Our target was the Tol-pal system-associated acyl-CoA thioesterase from Pseudomonadota. The site combined the edge of a β-sheet with a neighboring helix and loops. Every structure and binding effect here was computed, and none was observed in an experiment.

The target sequence: MTFKYSLSVYFEDTDAGGIVYYGNYLKFMERARSEWFLQQSIGMKTLMNEHQLVFVVSRTELNYLRSAKLEDVLEVSVELTELKRVSAVFKQVVTRHGEVVCEGKTKVGCVNTQSLRPAAIPPDVFKQLNQLMA

Our starting point, a 68-residue minibinder: MSFSDSDRNFRVIIENDPKGNKVIVSVYVKRPNDPDYEQYVEREYDLDEFPFSQFDDVDDVLSKVGFR

Backbone model:
């Protein structure tokens, strides 16, 4: 079963014509990734406080296929498609009633919060993520 | 703001270029009768001027390339 995060489009997400700003799809996708991590008991606060690590986006590719509008209910999928010692790649699809609105492919890097340099994903987290690979 | 006819797709790529200390934003357009995306615009930003928040960067970049 594929993880999905549900959200409603609010006025703050849209332009004057009620169309979702393109940049907000990244925010929807980030929230979905965060919820996906939390479902695995991988808290971003714990990574920061206990490991001095954060995941940061290093590359994102977005395909905008259809517009979403005020009061639409959207589902955002999260699929881990690539995992390396210091990075991961996610595929995410935004749908409205099963129809694709936006597709995303996002690479995140694991970095130390002080140096901002790449750092290894903690071994226990890496093992969990490897078991969740699509 | 109306971006285009409903039949035109967009691809946005945002990527750090560590060798050049830059962030590169590329926008591609695919028309209904075209099999391929073609580059519409590409812009570079200095990484040290780029906001640390990835999501703030996307909104700023899309506005600067005319897709807001």
């Amino acid at each position: 079963m594929t993880f999905k995060y549900s959200l409603s489009v609010y006025f703050e997400d849209t332009d004057a014509g009620g169309i979702v700003y393109y940049g907000n799809y990244l925010k929807f996708m980030e929230r979905a990734r965060s919820e996906w991590f939390l479902q695995q008991s991988i808290g971003m606060k714990t990574l920061m406080n206990e490991h001095q690590l954060v995941f940061v986006v290093s590359r994102t590719e977005l395909n905008y296929l259809r517009s979403a509008k005020l009061e639409d209910v959207l589902e955002v999928s999260v699929e881990l498609t690539e995992l390396k010692r210091v990075s991961a790649v996610f595929k995410q699809v935004v749908t409205r009633h099963g129809e694709v609105v936006c597709e995303g492919k996002t690479k995140v890097g694991c970095v130390n919060t002080q140096s901002l340099r790449p750092a290894a994903i903690p071994p226990d987290v890496f093992k969990q993520l490897n078991q969740l690979m699509a | 703001m109306s971006f285009s006819d409903s039949d035109r797709n967009f691809r946005v790529i945002i990527e750090n270029d560590p060798k050049g200390n830059k962030v590169i934003v590329s926008v591609y357009v695919k028309r209904p009768n075209d099999p391929d995306y073609e580059q519409y615009v590409e812009r570079e930003y200095d990484l040290d001027e780029f906001p640390f928040s990835q999501f703030d960067d996307v909104d700023d970049v899309l506005s600067k390339v005319g897709f807001r």

The binder's first strand paired with the target's edge strand, from S58 to Y64, while its helix lay against the target's Y22, L26, K27 and E30. Each variant was built on the best design so far, which I'll call the reference, and compared with it. All substitutions were in the binder.

We began with F3A and I13F, a pair predicted to reduce affinity. Alanine gave up a faint contact with the target's Y22, and F13 rested on the target's E61 as isoleucine had. Nearby, the binder's R11 lost its salt bridge to E61, perhaps crowded by the ring. The reference stayed.

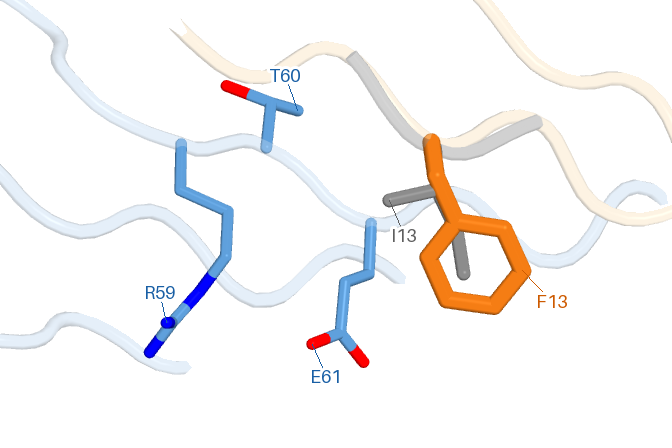
I13F beside the target's R59, T60 and E61, with the old side chain gray, the new one orange and the target's residues blue. Each close-up shows one of several predicted models, with close polar atoms joined by dashes; the discussion ignores those that don't recur across predictions.

With F50P and R68Q, the modelled interaction was essentially undisturbed. Neither original residue had a steady contact, and the replacements only grazed the target's L116 and Y22, respectively. We kept neither.

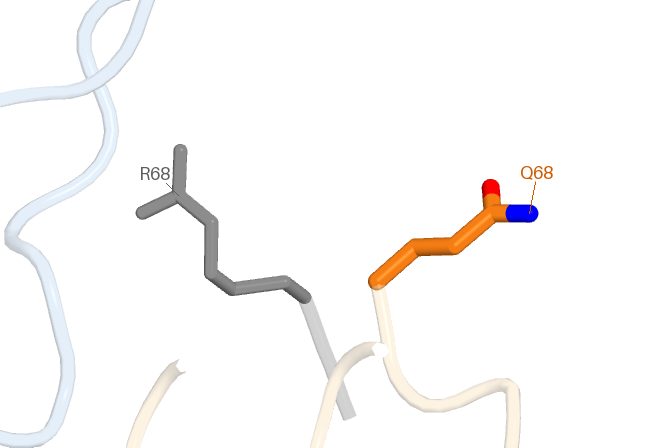
R68Q, with the old binder laid onto the new pose and no target residue close enough to draw.

For this binder, R11N with V58F was expected to hinder binding. N11 made hydrogen bonds to the target's E61, L62 and N63, but a neutral amide could not replace arginine's salt bridge. F58 spread from the target's L26 onto Y22 and G23, so the pair fell behind despite broader packing.

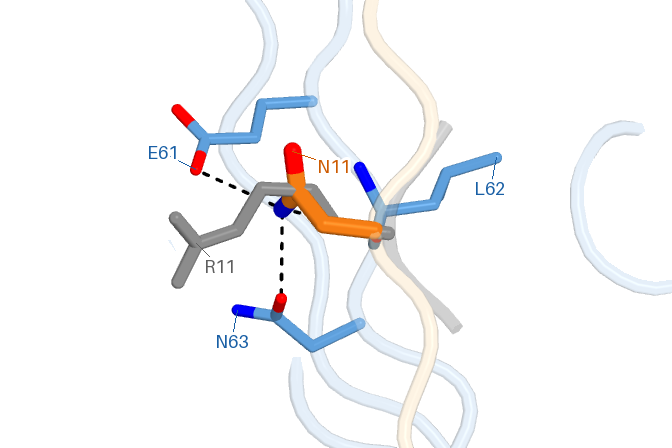
R11N with the target's E61, L62 and N63.

Next came F3D, V12R, Y37Q and L62Y, computed to be strongly unfavorable. No reliable pose emerged. The binder's V12 had packed on the target's Y64, and its L62 on Y22. A long, charged arginine or a bulky tyrosine may have fitted poorly there, though we could not separate the causes.

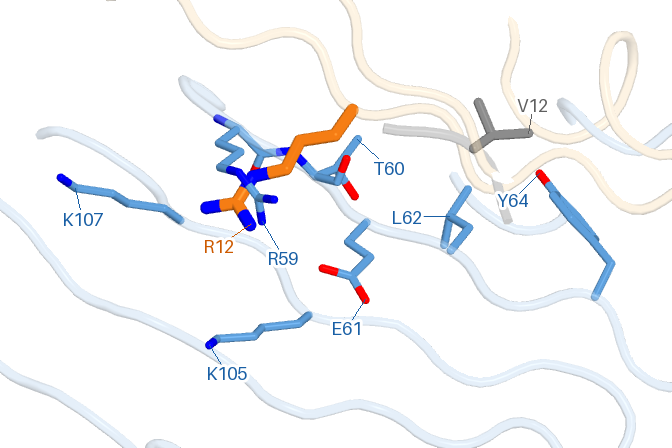
V12R laid onto the earlier design's pose, with target residues including T60, E61, L62 and Y64.

F67L and R68Q came out as affinity-neutral in the prediction. Leucine lost phenylalanine's packing on the target's Y22, and position 68 stayed free of steady contacts. That aromatic contact seemed dispensable in this pose. The reference was unchanged.

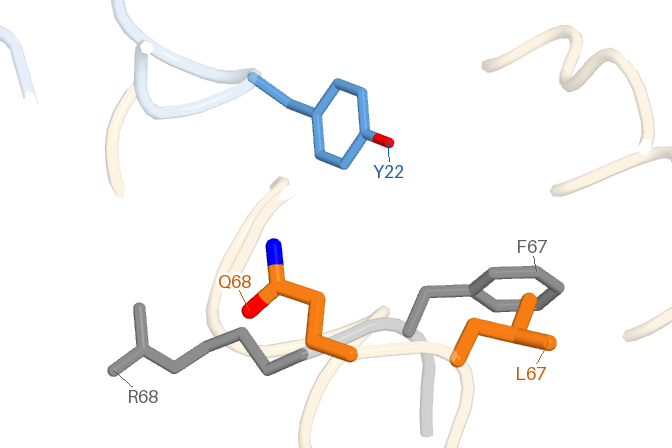
F67L and R68Q near the target's Y22, with the old binder laid onto the new pose.

R11H and I13V undermined the predicted interaction. V13 still packed on the target's E61, and H11 hydrogen-bonded to the target's N63 and L62 backbone. But histidine is shorter than arginine and mostly uncharged, and the salt bridge to E61 was again missing, a plausible reason for the drop.

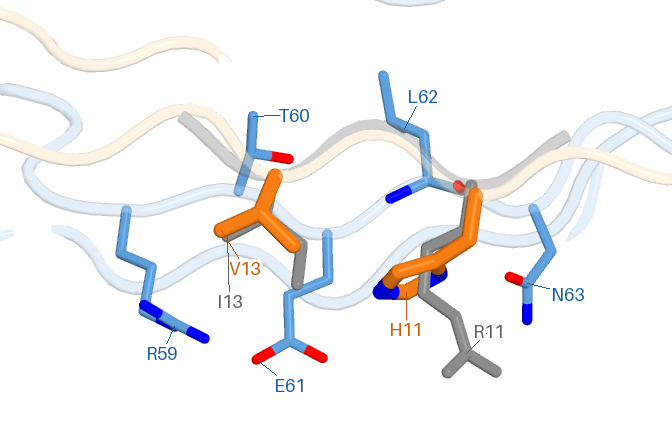
R11H and I13V along the target's strand from R59 to N63.

F3V with V12I was modelled as binding-neutral. V3 dropped the light touch on the target's Y22. I12, β-branched and hydrophobic like valine, preserved the backbone pairing with the target's L62 and the packing on Y64. We stayed with the reference.

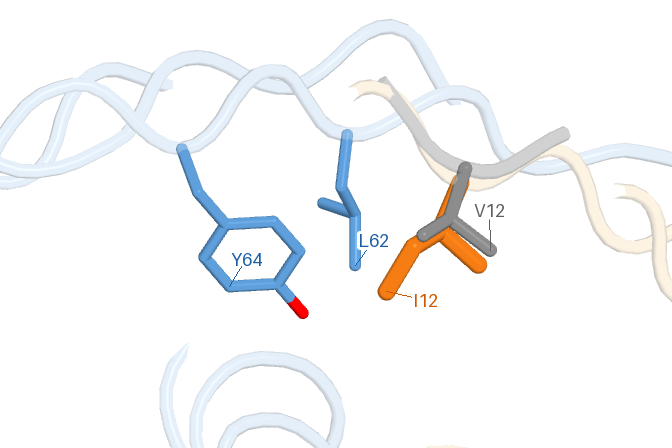
V12I with the target's L62 and Y64.

Then we had F3A, F10E, I13M and F55M, predicted to be highly unfavorable. The complex had no dependable pose. In the reference, F10 had lain on the target's Y64, and F55 across L26, K27 and E30. Losing both rings, one to a charged group, probably removed important nonpolar surface.

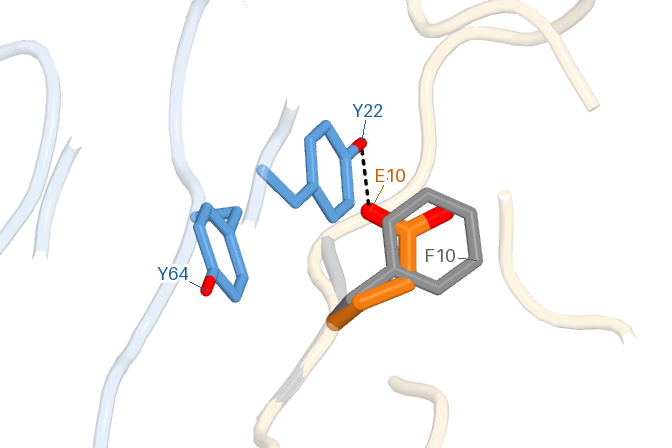
F10E with the target's Y22 and Y64.

For M1A, V12G, Q54R and R68Y, the forecast was a large loss of affinity. Again there were no trustworthy contacts to read. Glycine left no side chain to meet the target's Y64 and tends to destabilize strands, making it a suspect, though Q54 had also touched the target, at V57.

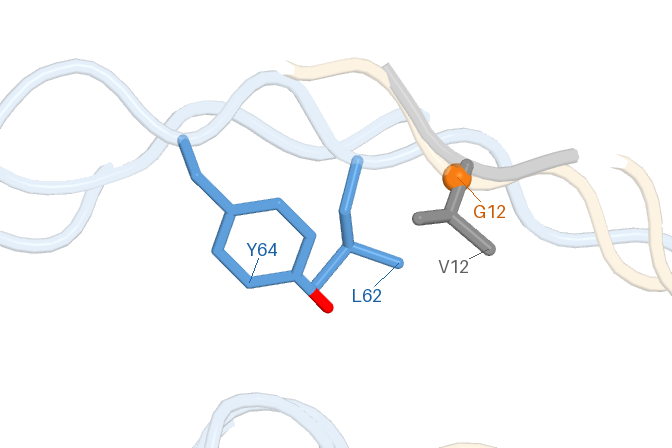
V12G with the target's L62 and Y64.

With R11L, E15F, F55Y and L62I, the computed interaction was severely undermined. No pose could be placed with confidence. The first two substitutions removed the charges that had paired with the target's E61 and R59. The others altered the face resting on the target's helix, so either region could have been responsible.

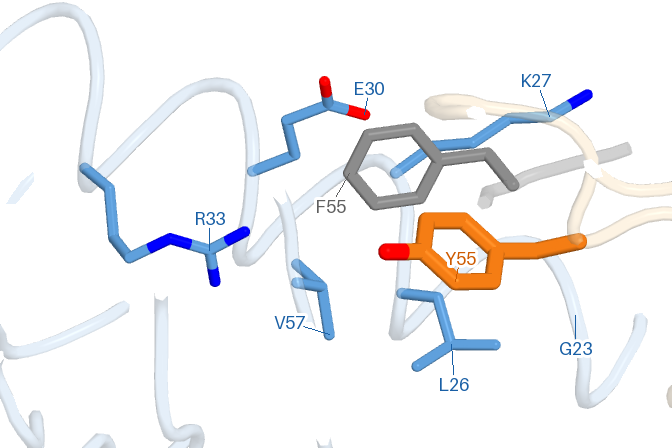
F55Y with the target's G23, L26, K27, E30, R33 and V57.

I14V, F50P, D59N and L62M together were predicted to help binding. V14 retained the backbone pairing and packing with the target's T60, while P50 had no steady contact. Where the binder's D59 had brushed the target's G23, N59 lightly met L26, E30, R33 and V57, and removing a negative charge near E30 may have helped. M62 packed on the target's L26, whereas leucine had met Y22.

The pose shifted, bringing the binder's Q54 and F55 onto the target's L116, and its D57 onto V56. No single substitution could take the credit, and all four entered the new reference.

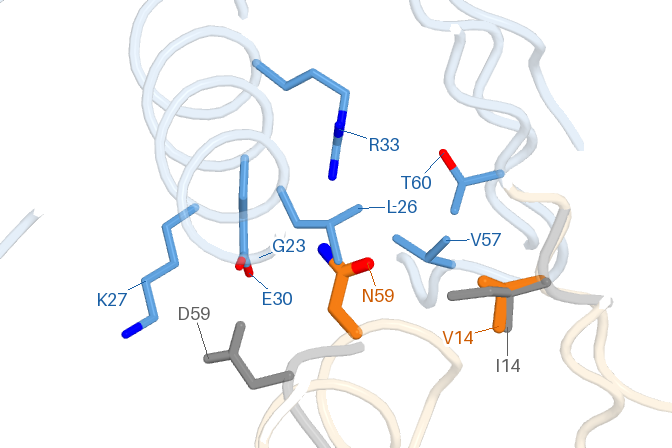
I14V and D59N, with target residues including L26, E30, R33, V57 and T60.

Against that reference, F3Y, V12A, F55W and V58I were computed to be unfavorable. Y3 lost the packing that F3 now made on the target's Y22. A12 kept its backbone pairing but no longer reached the target's Y64. As the pose moved, W55 and I58 settled on the target's helix, giving up their predecessors' contacts with L116, V57 and S58. Lost packing at either spot could have explained the decline.

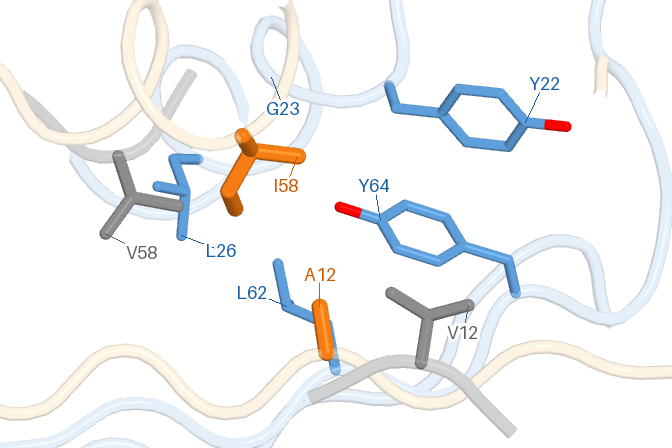
V58I and V12A with the target's Y22, G23, L26, L62 and Y64, the old binder laid onto the new pose.

S6D, V12T, N16Y and V65N left predicted affinity about level. T12, shaped much like valine, still packed on the target's Y64 and added a hydrogen bond to it. D6 hydrogen-bonded to the target's S67, Y16 packed on S58, and N65 made no steady contact. The pose shifted and other contacts went, including the binder's Q54 on L116, perhaps offsetting the gains. None was carried forward.

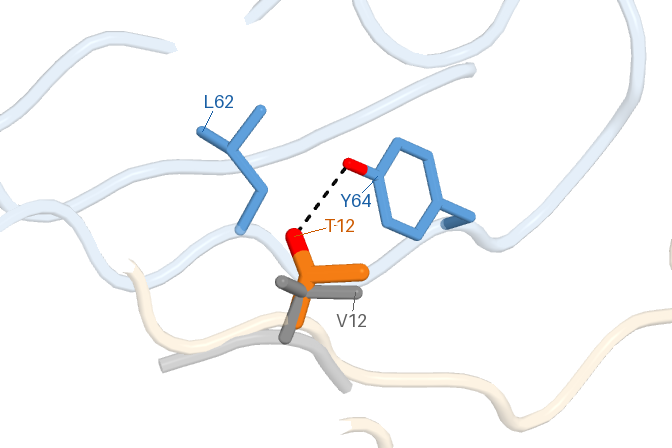
V12T with the target's L62 and Y64.

E15D and Q54R weakened the modelled interaction. The shorter D15 of the binder retained the salt bridge to the target's R59. R54, however, only skimmed the target's L26, where glutamine had packed on L116. In the shifted pose the binder's F55 also left L116, and V14 stopped packing on T60, which may have contributed.

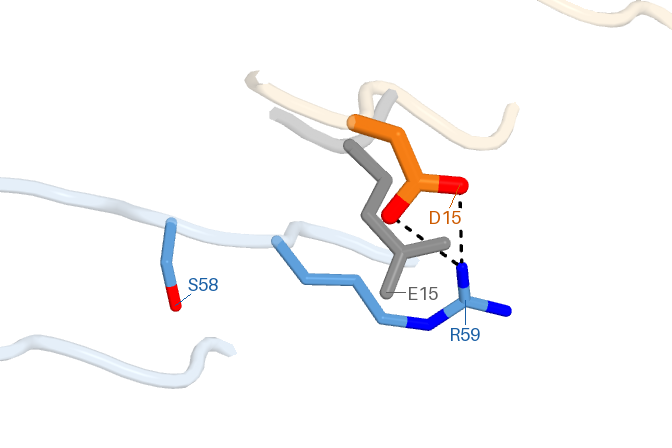
E15D with the target's S58 and R59.

For this binder, V41A with R68Q was expected to help binding. Position 41 had no steady target contact before or after. By now R68 had reached the target's Y21 and Y22. Q68 packed on both and on the target's D15, hydrogen-bonding to D15 and the backbone of V20 and Y22. An amide both donates and accepts hydrogen bonds, which may have suited this spot.

The pose shifted too, and the binder's N16 and P51 gained hydrogen bonds to the target's V57 backbone. R68Q had brought no gain in earlier combinations, so any benefit probably depended on the new pose or on V41A. Both substitutions joined the reference.

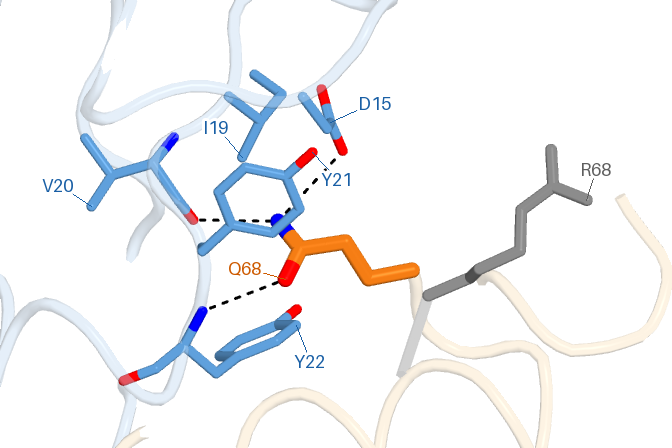
R68Q with the target's D15, I19, V20, Y21 and Y22, the old binder laid onto the new pose.

V12S with P18F was unfavorable in the prediction. S12 maintained the pairing and packing and added a hydrogen bond to the target's Y64, while F18 made new contacts with V56 and S58. But the binder's P51, S53 and Q68 lost hydrogen bonds to the target's V57, E30 and D15, respectively. Those losses, or serine's weaker preference for strands, may have outweighed the gains.

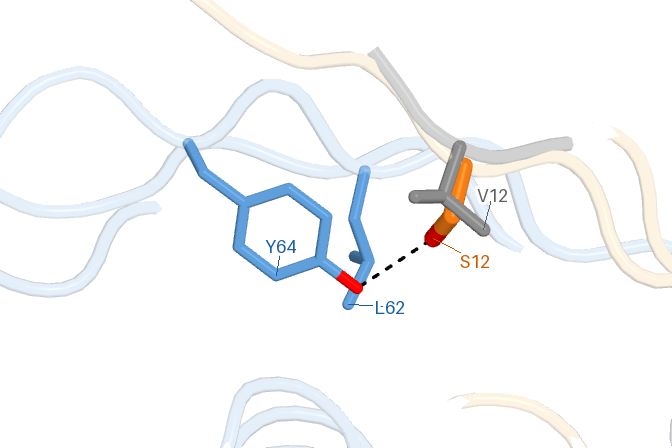
V12S with the target's L62 and Y64.

The best design overall therefore carried I14V, V41A, F50P, D59N, L62M and R68Q. It was predicted to bind far better than the start, with a confidently modelled interface.

Here is its sequence: MSFSDSDRNFRVIVENDPKGNKVIVSVYVKRPNDPDYEQYAEREYDLDEPPFSQFDDVNDVMSKVGFQ

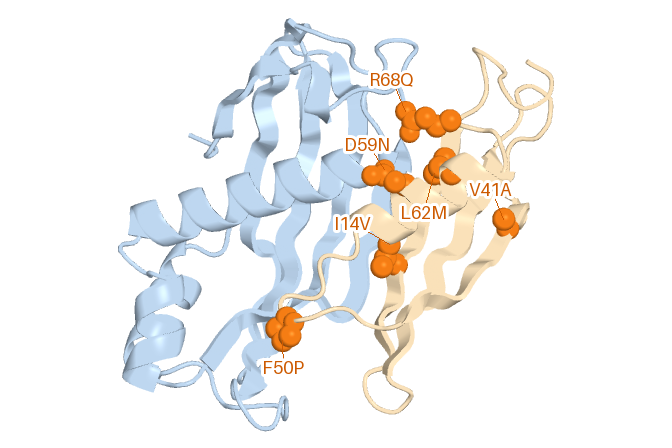
The final complex, with the target pale blue, the binder pale orange and side chains that differ from the start as orange spheres.

So what did this target want? The predictions favored, first, a binder strand whose positions 10, 12, 14 and 16 paired with the backbone of the target's Y64, L62, T60 and S58. That strand did best with an aromatic ring at 10, arginine at 11 for the target's E61, and an acidic residue at 15 facing R59. Position 12 seemed to need a β-branched side chain against Y64: valine, isoleucine and threonine were tolerated.

Beside the strand, the predictions favored hydrophobic binder residues, F55, V58 and M62, covering the target's helix from Y22 to K27, with neutral N59 near Y21 and G23. The binder's P50 and F52 covered the target's V56, with P50 also reaching L116, while P51 and S53 hydrogen-bonded to V57 and E30. At the tail, Q68 supplied an amide for the target's D15 and nearby backbone.

What the predictions argued against were variants that removed the charge at 11, put a small residue or arginine at 12, placed arginine at 54, or replaced the phenylalanines at 10 and 55. Those substitutions always came with others, so each warning remained an inference.